The target is an HdeA/HdeB family protein from Paracoccus solventivorans, and the binder is a nanobody; both are numbered sequentially along the chains shown.

Target: MMRNLLFACLLAALGLWPALPAHAQAVNDYPTETRVEYALACMAVNGETPESLRRCSCAIDAIADVLPYDSYVQAETVLRMRQTTGERSAMFRGSPVMEALVAELHRAEAEAEILCF

Starting nanobody, the first baseline: QVQLQESGGGLVQPGGSLRLSCSASGSISDIFKMGWYRQALGKQRELVANIFRGGGTEYIDSVKGRFTISRDNAKNMVYLQMNSLKPEDTAVYFCNAREGTVGTPLSDYDYWGQGTQVTVSS

In silico complex, binder last:
């Protein structure tokens, strides 16, 4: 079960109940390293300029607003594995589940484009 | 699947102007980004300017105020107006198109033209 659920249970047992804030939707719950990696890779496509840094930073934040981090990780992993050659690359193509994961990321990126580009 | 063809390069004196054209084989209104890159002899290819399908533009600092990227969706053309040319602008200029949407190199294809030479004599 999630760490936060276990933590809440332990605090309940001690009779001192700090109200754990309900975490809002996962706005920027992406790790900093993930957001930086995305921005750098996005800049490789869009240009290594200060304006691209702003646009690509805006884009990953917009993606985070609509796509849970776990979903992002799964989609990004599928895309990264498709870049390998040989039999492993084939394993990451054509699966309806994997296509759905990638499509979800692409939809989030399309929303980010509207907001940031 | 997009085929790109550049034209308009040539020899020009410092301070002069050229207009580069890029003809695309299909509708550019669906293409996320069109851009111009350049590669000088012995150097790596570098961005010059981008135009996004939403209308935004981007320029590297060394060309701001001198170069203007534009597009004509009806003609499937992208242009680079180059004014106040300097010897350091000498390079092969490449048209670029990227399909898809904002993203990373992992997910979408870039298409490149063959390049057109621009030479600014000193």
């Amino acid at each position: 079960m999630m760490r936060n659920l276990l933590f809440a249970c332990l605090l309940a047992a001690l009779g001192l109940w700090p109200a754990l804030p309900a975490h809002a939707q996962a706005v920027n719950d992406y790790p900093t390293e993930t957001r930086v990696e995305y921005a750098l890779a996005c800049m490789a496509v869009n240009g290594e300029t200060p304006e691209s840094l702003r646009r690509c930073s805006c884009a990953i934040d917009a993606i985070a607003d609509v796509l849970p981090y776990d979903s992002y990780v799964q989609a990004e992993t599928v895309l990264r594995m498709r870049q390998t050659t040989g039999e492993r690359s084939a394993m990451f193509r054509g699966s309806p589940v994997m296509e759905a994961l990638v499509a979800e990321l692409h939809r989030a990126e399309a929303e980010a484009e509207i907001l940031c580009f | 699947q997009v085929q790109l063809q550049e034209s308009g390069g040539g020899l020009v004196q410092p301070g002069g102007s050229l207009r580069l054209s890029c003809s695309a084989s299909g509708s550019i209104s669906d293409i996320f980004k069109m851009g111009w890159y350049r590669q000088a002899l012995g150097k790596q290819r570098e961005l010059v300017a981008n135009i996004f399908r939403g209308g935004g533009t981007e320029y590297i600092d060394s060309v701001k105020g001198r170069f203007t990227i534009s597009r004509d969706n009806a003609k499937n053309m992208v242009y680079l107006q180059m004014n106040s040319l300097k010897p350091e602008d000498t390079a092969v200029y490449f048209c670029n198109a990227r399909e898809g949407t904002v993203g990373t190199p992992l997910s979408d294809y870039d298409y490149w033209g063959q390049g057109t030479q621009v030479t600014v004599s000193s």

Every structure and every outcome below comes from a prediction model's scoring of the interface, and no experiment has confirmed any of it.

In the computational model, does changing T to S at position 101, G to A at position 103 and L to I at position 106, all in the binder's CDR3, tighten or loosen the complex with the target? It is predicted to loosen it, so the baseline stays as it was. In the baseline, T101 lies against the target's E109 and hydrogen-bonds to E113, G103 only grazes the target around V45, and L106 packs on L79, R80 and Q83. The variant has no pose reliable enough to show which of these contacts survive, and the three edits can't be told apart.

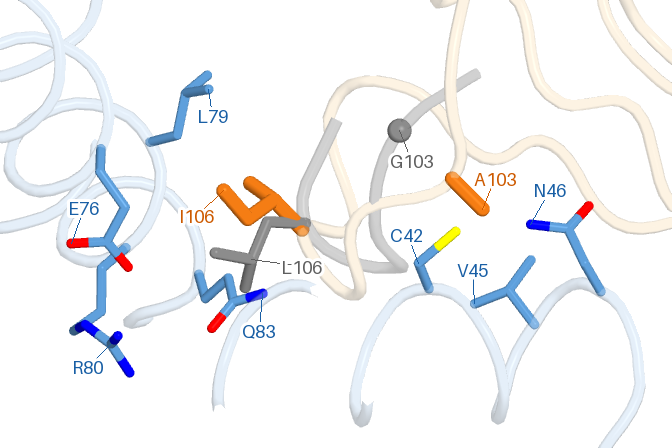
Close-up of G to A at position 103 and L to I at position 106, with the old side chains in gray, the new ones in orange and target residues including V45, L79 and Q83 in blue. In every panel, a dashed line is a polar contact in that particular model; the text follows the consensus of the predictions, so the two can differ.

Would you be able to tell me whether G to L at position 100, L to F at position 106 and S to V at position 107 damage the interface between this binder and the target? Yes, binding likely suffers, and by a large margin; the baseline holds. G100 has no lasting contact with the target and S107 only brushes its L79 and H106, so L106 is the one real anchor being altered. The model doesn't settle on a trustworthy pose here. One possible reason is that three bulky hydrophobic side chains in a row are hard to fit, but the contacts can't confirm it.

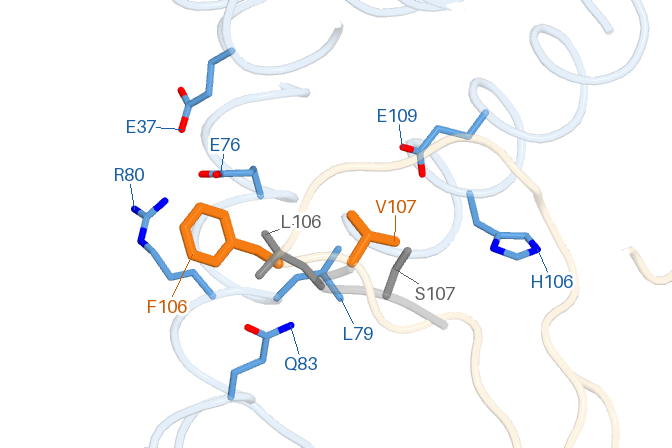
Close-up of L to F at position 106 and S to V at position 107, near the target's L79, Q83 and H106.

Comment on whether P to F at position 105 together with S to D at position 107 favours or disfavours binding to the target. The pair is predicted to favour it, a plain gain, and both edits join the baseline. P105 gives up its packing on the target's A41 and V45, and F105 finds no lasting contact in exchange. D107, however, now packs on L79 and hydrogen-bonds to H106, which S107 merely brushed. The gain probably owes something to an acidic group meeting a histidine, though the two edits were never separated.

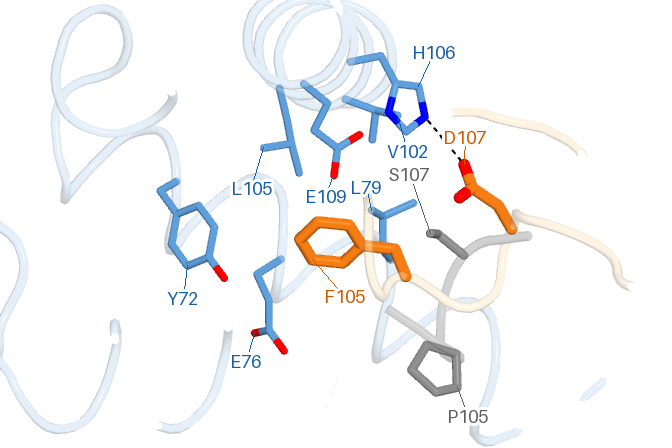
Close-up of P to F at position 105 and S to D at position 107, with the old binder laid onto the new pose, near the target's L79, H106 and E109.

In the computational model, does T to V at position 101 tighten or loosen the complex? It loosens the predicted complex severely, and the baseline is kept. This edit stands alone, so the effect belongs to it. T101 packs on the target's E109 and hydrogen-bonds to E113. Valine is close to threonine in size but has no hydroxyl, so the loss of that polar group beside two acids is the likely reason. The variant's own pose is too uncertain to check.

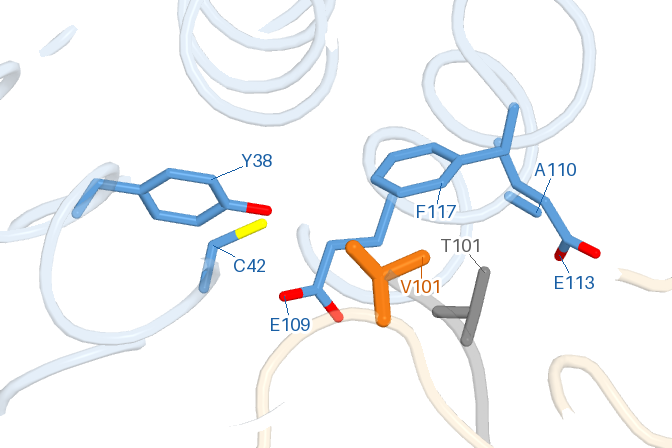
Close-up of T to V at position 101, near the target's E109 and E113.

Would you be able to tell me whether F to Y at position 52, R to K at position 53 and L to P at position 106 damage the interface? Yes, binding likely suffers, so the baseline doesn't move. Yet most contacts survive: Y52 still packs on the target's R55 and F117, K53 keeps the salt bridge with E113, and P106 touches L79 and Q83. The visible shift is at the binder's T101, whose hydrogen bond moves from E113 to E109. That is a thin explanation for the drop, and the contacts don't show which edit is to blame.

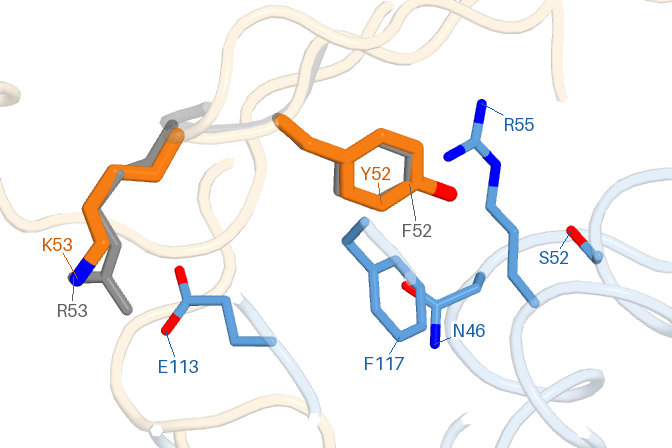
Close-up of F to Y at position 52 and R to K at position 53, near the target's R55, E113 and F117.

Comment on whether T to K at position 101 favours or disfavours binding. It is predicted to disfavour it, and the baseline stands. A positive charge near the target's E109 and E113 sounds attractive on paper. In the model, K101 packs on H106 and E109 but forms no salt bridge, and the hydrogen bond from T101 to E113 is gone. The binder's V102 also loses its packing on A112. The longer side chain probably disturbs a spot that suits a small polar one.

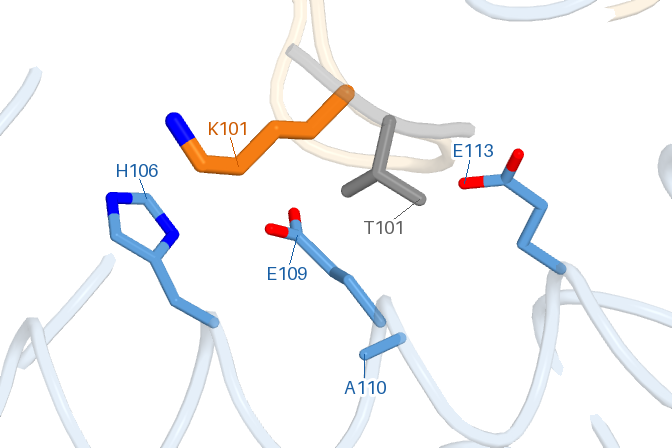
Close-up of T to K at position 101, near the target's H106, E109 and E113.

In the computational model, does R to N at position 53 with E to H at position 58, both in CDR2, tighten or loosen the complex? It loosens the predicted complex by a wide margin, and neither edit is carried forward. R53 makes a salt bridge with the target's E113, while E58 hydrogen-bonds to T49 and S52 and packs on E51. Asparagine carries no charge, so losing the salt bridge is a likely part of the damage. With no dependable pose, the share due to H58 stays unknown.

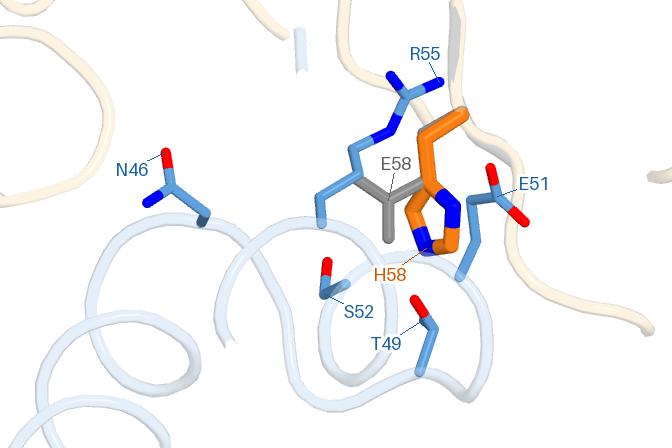
Close-up of E to H at position 58, with the variant laid onto the earlier design's pose, near the target's T49, E51 and S52.

Would you be able to tell me whether E to I at position 58 and V to I at position 102 damage the interface? No, binding likely holds at about the same level, and the baseline is unchanged. I58 loses every hydrogen bond that E58 made to the target's T49 and S52, but still packs on T49, E51 and S52. I102 keeps most of V102's packing, including F117, and its backbone gains a hydrogen bond to N46. These changes may offset one another, which would explain the level result.

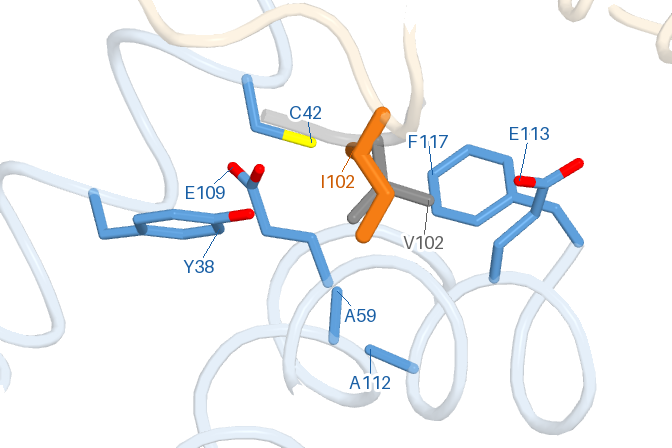
Close-up of V to I at position 102, near the target's E109, E113 and F117.

Comment on whether R to W at position 53, R to Y at position 98 and D to L at position 107 favour or disfavour binding. Together they are predicted to disfavour it strongly, so the baseline remains. Before the edits, R53 forms a salt bridge with the target's E113, R98 packs on V45, and D107 packs on L79 and hydrogen-bonds to H106. All three edits remove a charge, which likely costs the salt bridge and the bond to H106. No clear pose emerges to divide the loss among them.

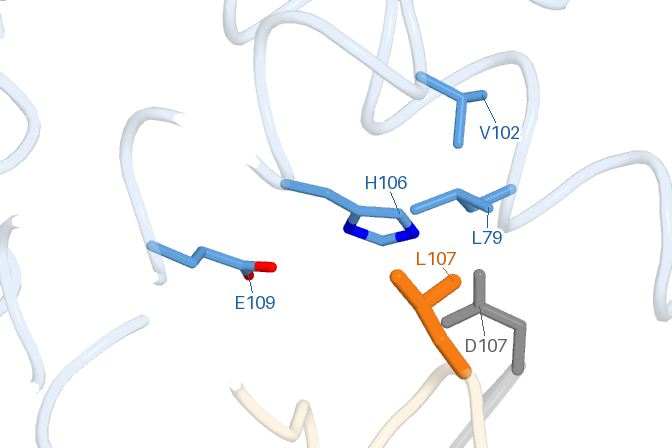
Close-up of D to L at position 107, with the variant laid onto the earlier design's pose, near the target's L79, H106 and E109.

In the computational model, does F to S at position 52 with F to L at position 105 tighten or loosen the complex? It loosens the predicted complex greatly, and the baseline is kept. F52 packs on the target's R55 and F117, whereas F105 has no lasting contact to lose. Serine is too small and polar to replace the aromatic ring, so the change at 52 is the likelier culprit. That remains an inference, since the edits came together and the new pose is unclear.

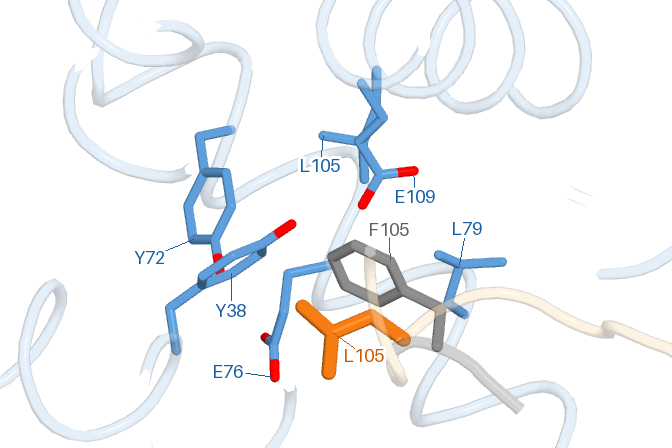
Close-up of F to L at position 105, near the target's L79, L105 and E109.

Would you be able to tell me whether F to V at position 32, E to D at position 58 and F to L at position 105 damage the interface? No, they likely benefit binding, a plain gain, and all three edits enter the baseline. The binder's L105 now packs on the target's own L105, H106 and E109, where F105 had no lasting contact. D58 keeps its bond to T49 but lets go of S52, and V32 touches E113 only lightly. Elsewhere, K33 and the backbone of V102 each gain a hydrogen bond to N46. The new leucine contact may drive the gain, but nothing here isolates it.

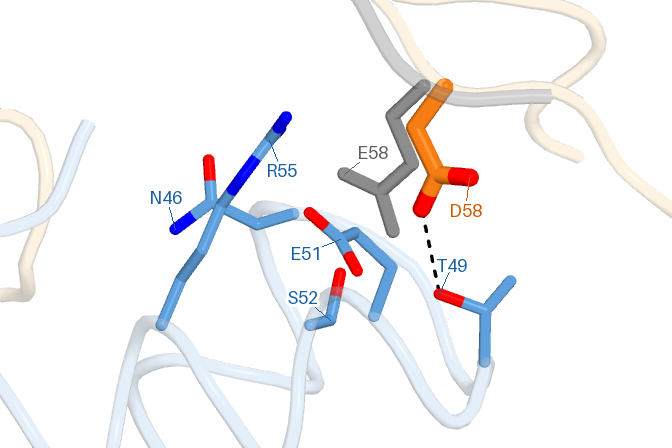
Close-up of E to D at position 58, near the target's T49, E51 and S52.

Comment on whether K to R at position 33, in CDR1, favours or disfavours binding. It does neither in the model, and the baseline keeps its lysine. R33 repeats both of K33's hydrogen bonds, one to the backbone of the target's V45 and one to N46. Both side chains are long and positively charged, which likely makes them interchangeable here. Nearby, D58 trades its contacts with T49 for a salt bridge with R55, with no net benefit predicted.

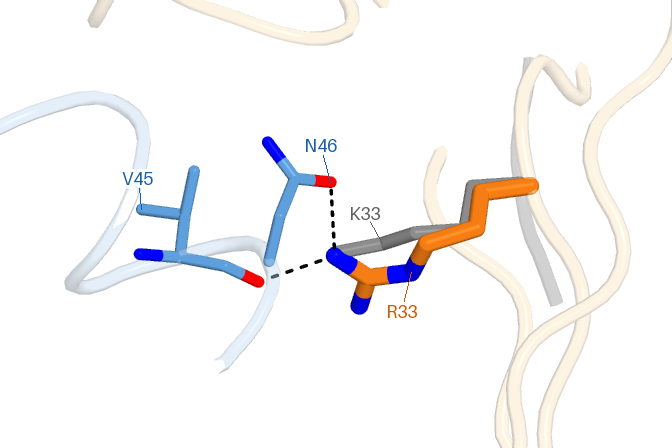
Close-up of K to R at position 33, near the target's V45 and N46.

In the computational model, does R to W at position 98, V to I at position 102 and L to F at position 105 tighten or loosen the complex? It loosens the predicted complex drastically, and the baseline is retained. W98 still packs on the target's V45, and I102 still packs on E113 and F117. F105 does change partners, leaving the target's L105, H106 and E109 for A41, and K33 loses its hydrogen bond to N46. The displaced leucine contact is a plausible cause, though so large a drop isn't fully explained by these contacts.

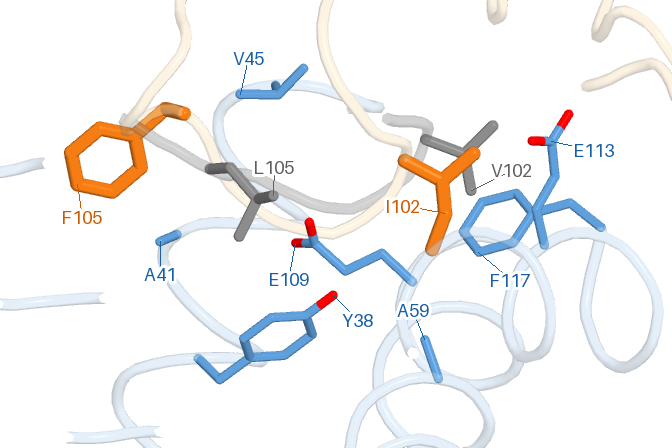
Close-up of V to I at position 102 and L to F at position 105, near the target's A41, E109 and F117.

Would you be able to tell me whether D to I at position 107 damages the interface? Yes, binding likely suffers heavily, and the aspartate stays in the baseline. This is a single edit, so the effect is its own. D107 packs on the target's L79 and hydrogen-bonds to H106. Isoleucine could still offer a greasy surface to L79, but it can't make a side-chain hydrogen bond, which is the probable reason for the loss. The variant's pose is too doubtful to say more.

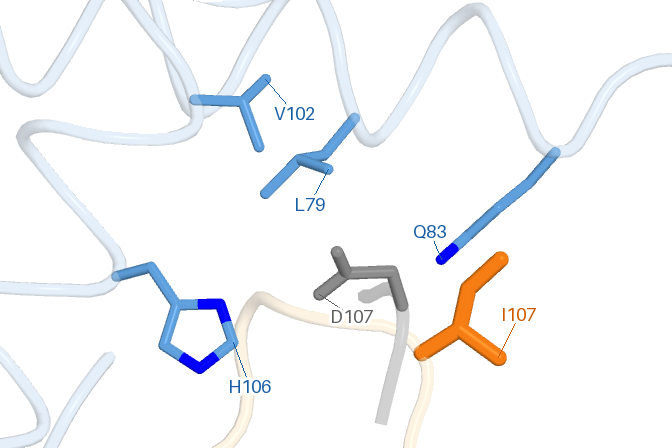
Close-up of D to I at position 107, near the target's L79 and H106.

Comment on whether V to D at position 32, Y to W at position 59 and D to Y at position 107 favour or disfavour binding. The set is predicted to disfavour it by a large margin, so the baseline is unaltered. V32 sits lightly against the target's E113, Y59 skims T49, and D107 holds L79 and H106. An aspartate at 32 would put a negative charge near the negative E113, a likely source of repulsion. The model offers no firm pose, and the three effects stay entangled.

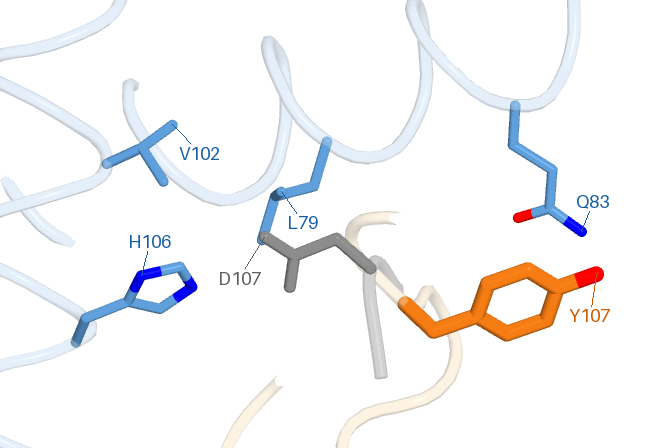
Close-up of D to Y at position 107, near the target's L79 and H106.

In the computational model, does N to D at position 50, Y to H at position 59 and L to G at position 106 tighten or loosen the complex? Neither; the predicted strength is about the same, and the baseline carries on. This is surprising. D50 loses N50's hydrogen bond to the backbone of the target's N46, G106 loses L106's packing on R80 and Q83, and D107 drops its contacts with L79 and H106. Small gains appear, such as the binder's L105 packing on Y38, but the contacts don't really explain why the score holds.

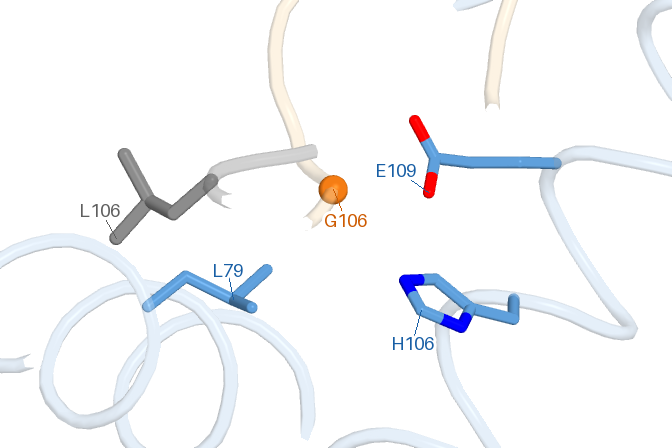
Close-up of L to G at position 106, with the old binder laid onto the new pose, near the target's L79, H106 and E109.

Would you be able to tell me whether D to E at position 58 and L to V at position 106 damage the interface? Yes, binding likely suffers badly, and both residues stay as they are in the baseline. D58 hydrogen-bonds to the target's T49 and packs on E51, while L106 packs on L79, R80 and Q83. Glutamate keeps the charge, and valine keeps the greasy character but is smaller than leucine. The contacts can't explain so large a loss, because the variant has no reliable pose.

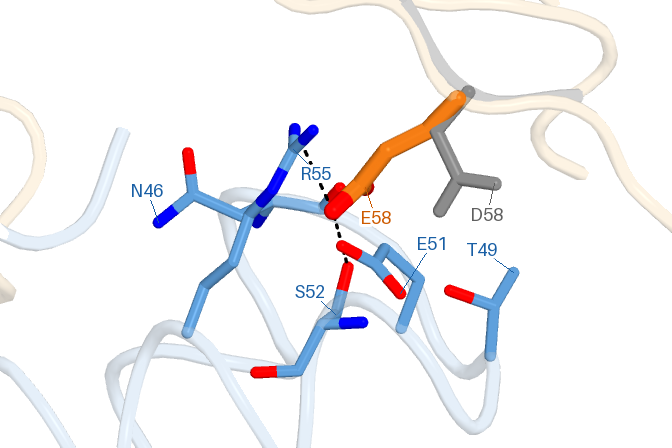
Close-up of D to E at position 58, near the target's T49, E51 and S52.

Comment on whether T to R at position 104, in CDR3, favours or disfavours binding. It is predicted to favour it, a plain gain, and R104 enters the baseline. The edit is alone, so the credit is its own. T104 packs on the target's A41 and C42; R104 packs on A41 and V45. Arginine's longer side chain probably covers this small hydrophobic patch better. The only listed cost is that D58 no longer packs on T49.

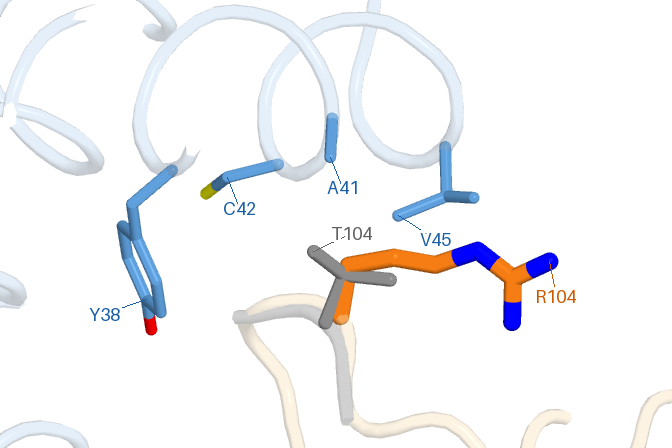
Close-up of T to R at position 104, near the target's A41, C42 and V45.

In the computational model, does R to E at position 53, Y to P at position 59 and L to N at position 106 tighten or loosen the complex? It loosens the predicted complex severely, and the baseline stays put. R53 forms a salt bridge with the target's E113, and L106 packs on L79, R80 and Q83. Glutamate at 53 would face E113 with a like charge, a likely cause of trouble. As the pose is unclear and the edits are joined, the blame can't be divided.

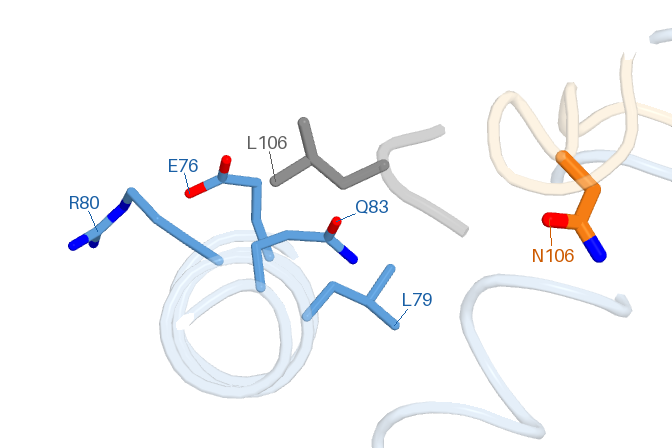
Close-up of L to N at position 106, with the variant laid onto the earlier design's pose, near the target's L79, R80 and Q83.

The best design overall is therefore the baseline carrying V32, D58, R104, L105 and D107, predicted to be far better than the start, with moderate confidence in its interface.

Final nanobody: QVQLQESGGGLVQPGGSLRLSCSASGSISDIVKMGWYRQALGKQRELVANIFRGGGTDYIDSVKGRFTISRDNAKNMVYLQMNSLKPEDTAVYFCNAREGTVGRLLDDYDYWGQGTQVTVSS

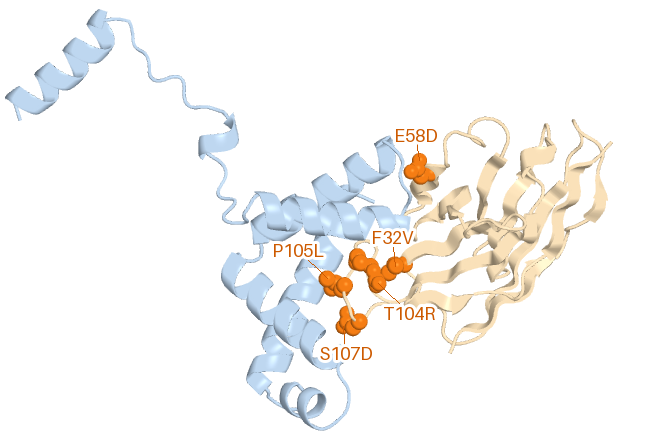
The whole final complex, with the target in pale blue, the binder in pale orange and the side chains that differ from the start as orange spheres.

So what does this target want from a binder, as far as the predictions go? They favor a small polar side chain at 101, beside the target's E109 and E113: valine and lysine each fail there alone. They favor aspartate at 107, facing L79 and H106; isoleucine alone is costly, and the other hydrophobic swaps there fail in company. At 104, arginine over A41 and V45 is a gain in its own right. At 33, a long positive side chain serves, whether lysine or arginine.

Other lessons are less certain because the edits came in groups. Position 53 seems to want a positive charge for E113: every variant that removes it does far worse, while lysine keeps the salt bridge in a variant that still loses ground. Position 52 appears to suit an aromatic ring against R55 and F117. At 105, leucine belongs to one winning set and one losing set, so its value depends on its neighbours. At 58, aspartate sits in the best design, yet isoleucine was tolerated in one pairing. Leucine at 106 is the sensible default on L79, R80 and Q83, although glycine was once tolerated.

What to avoid, then, is hydrophobic bulk in place of D107, loss of the hydroxyl at 101, and negative charge facing E113.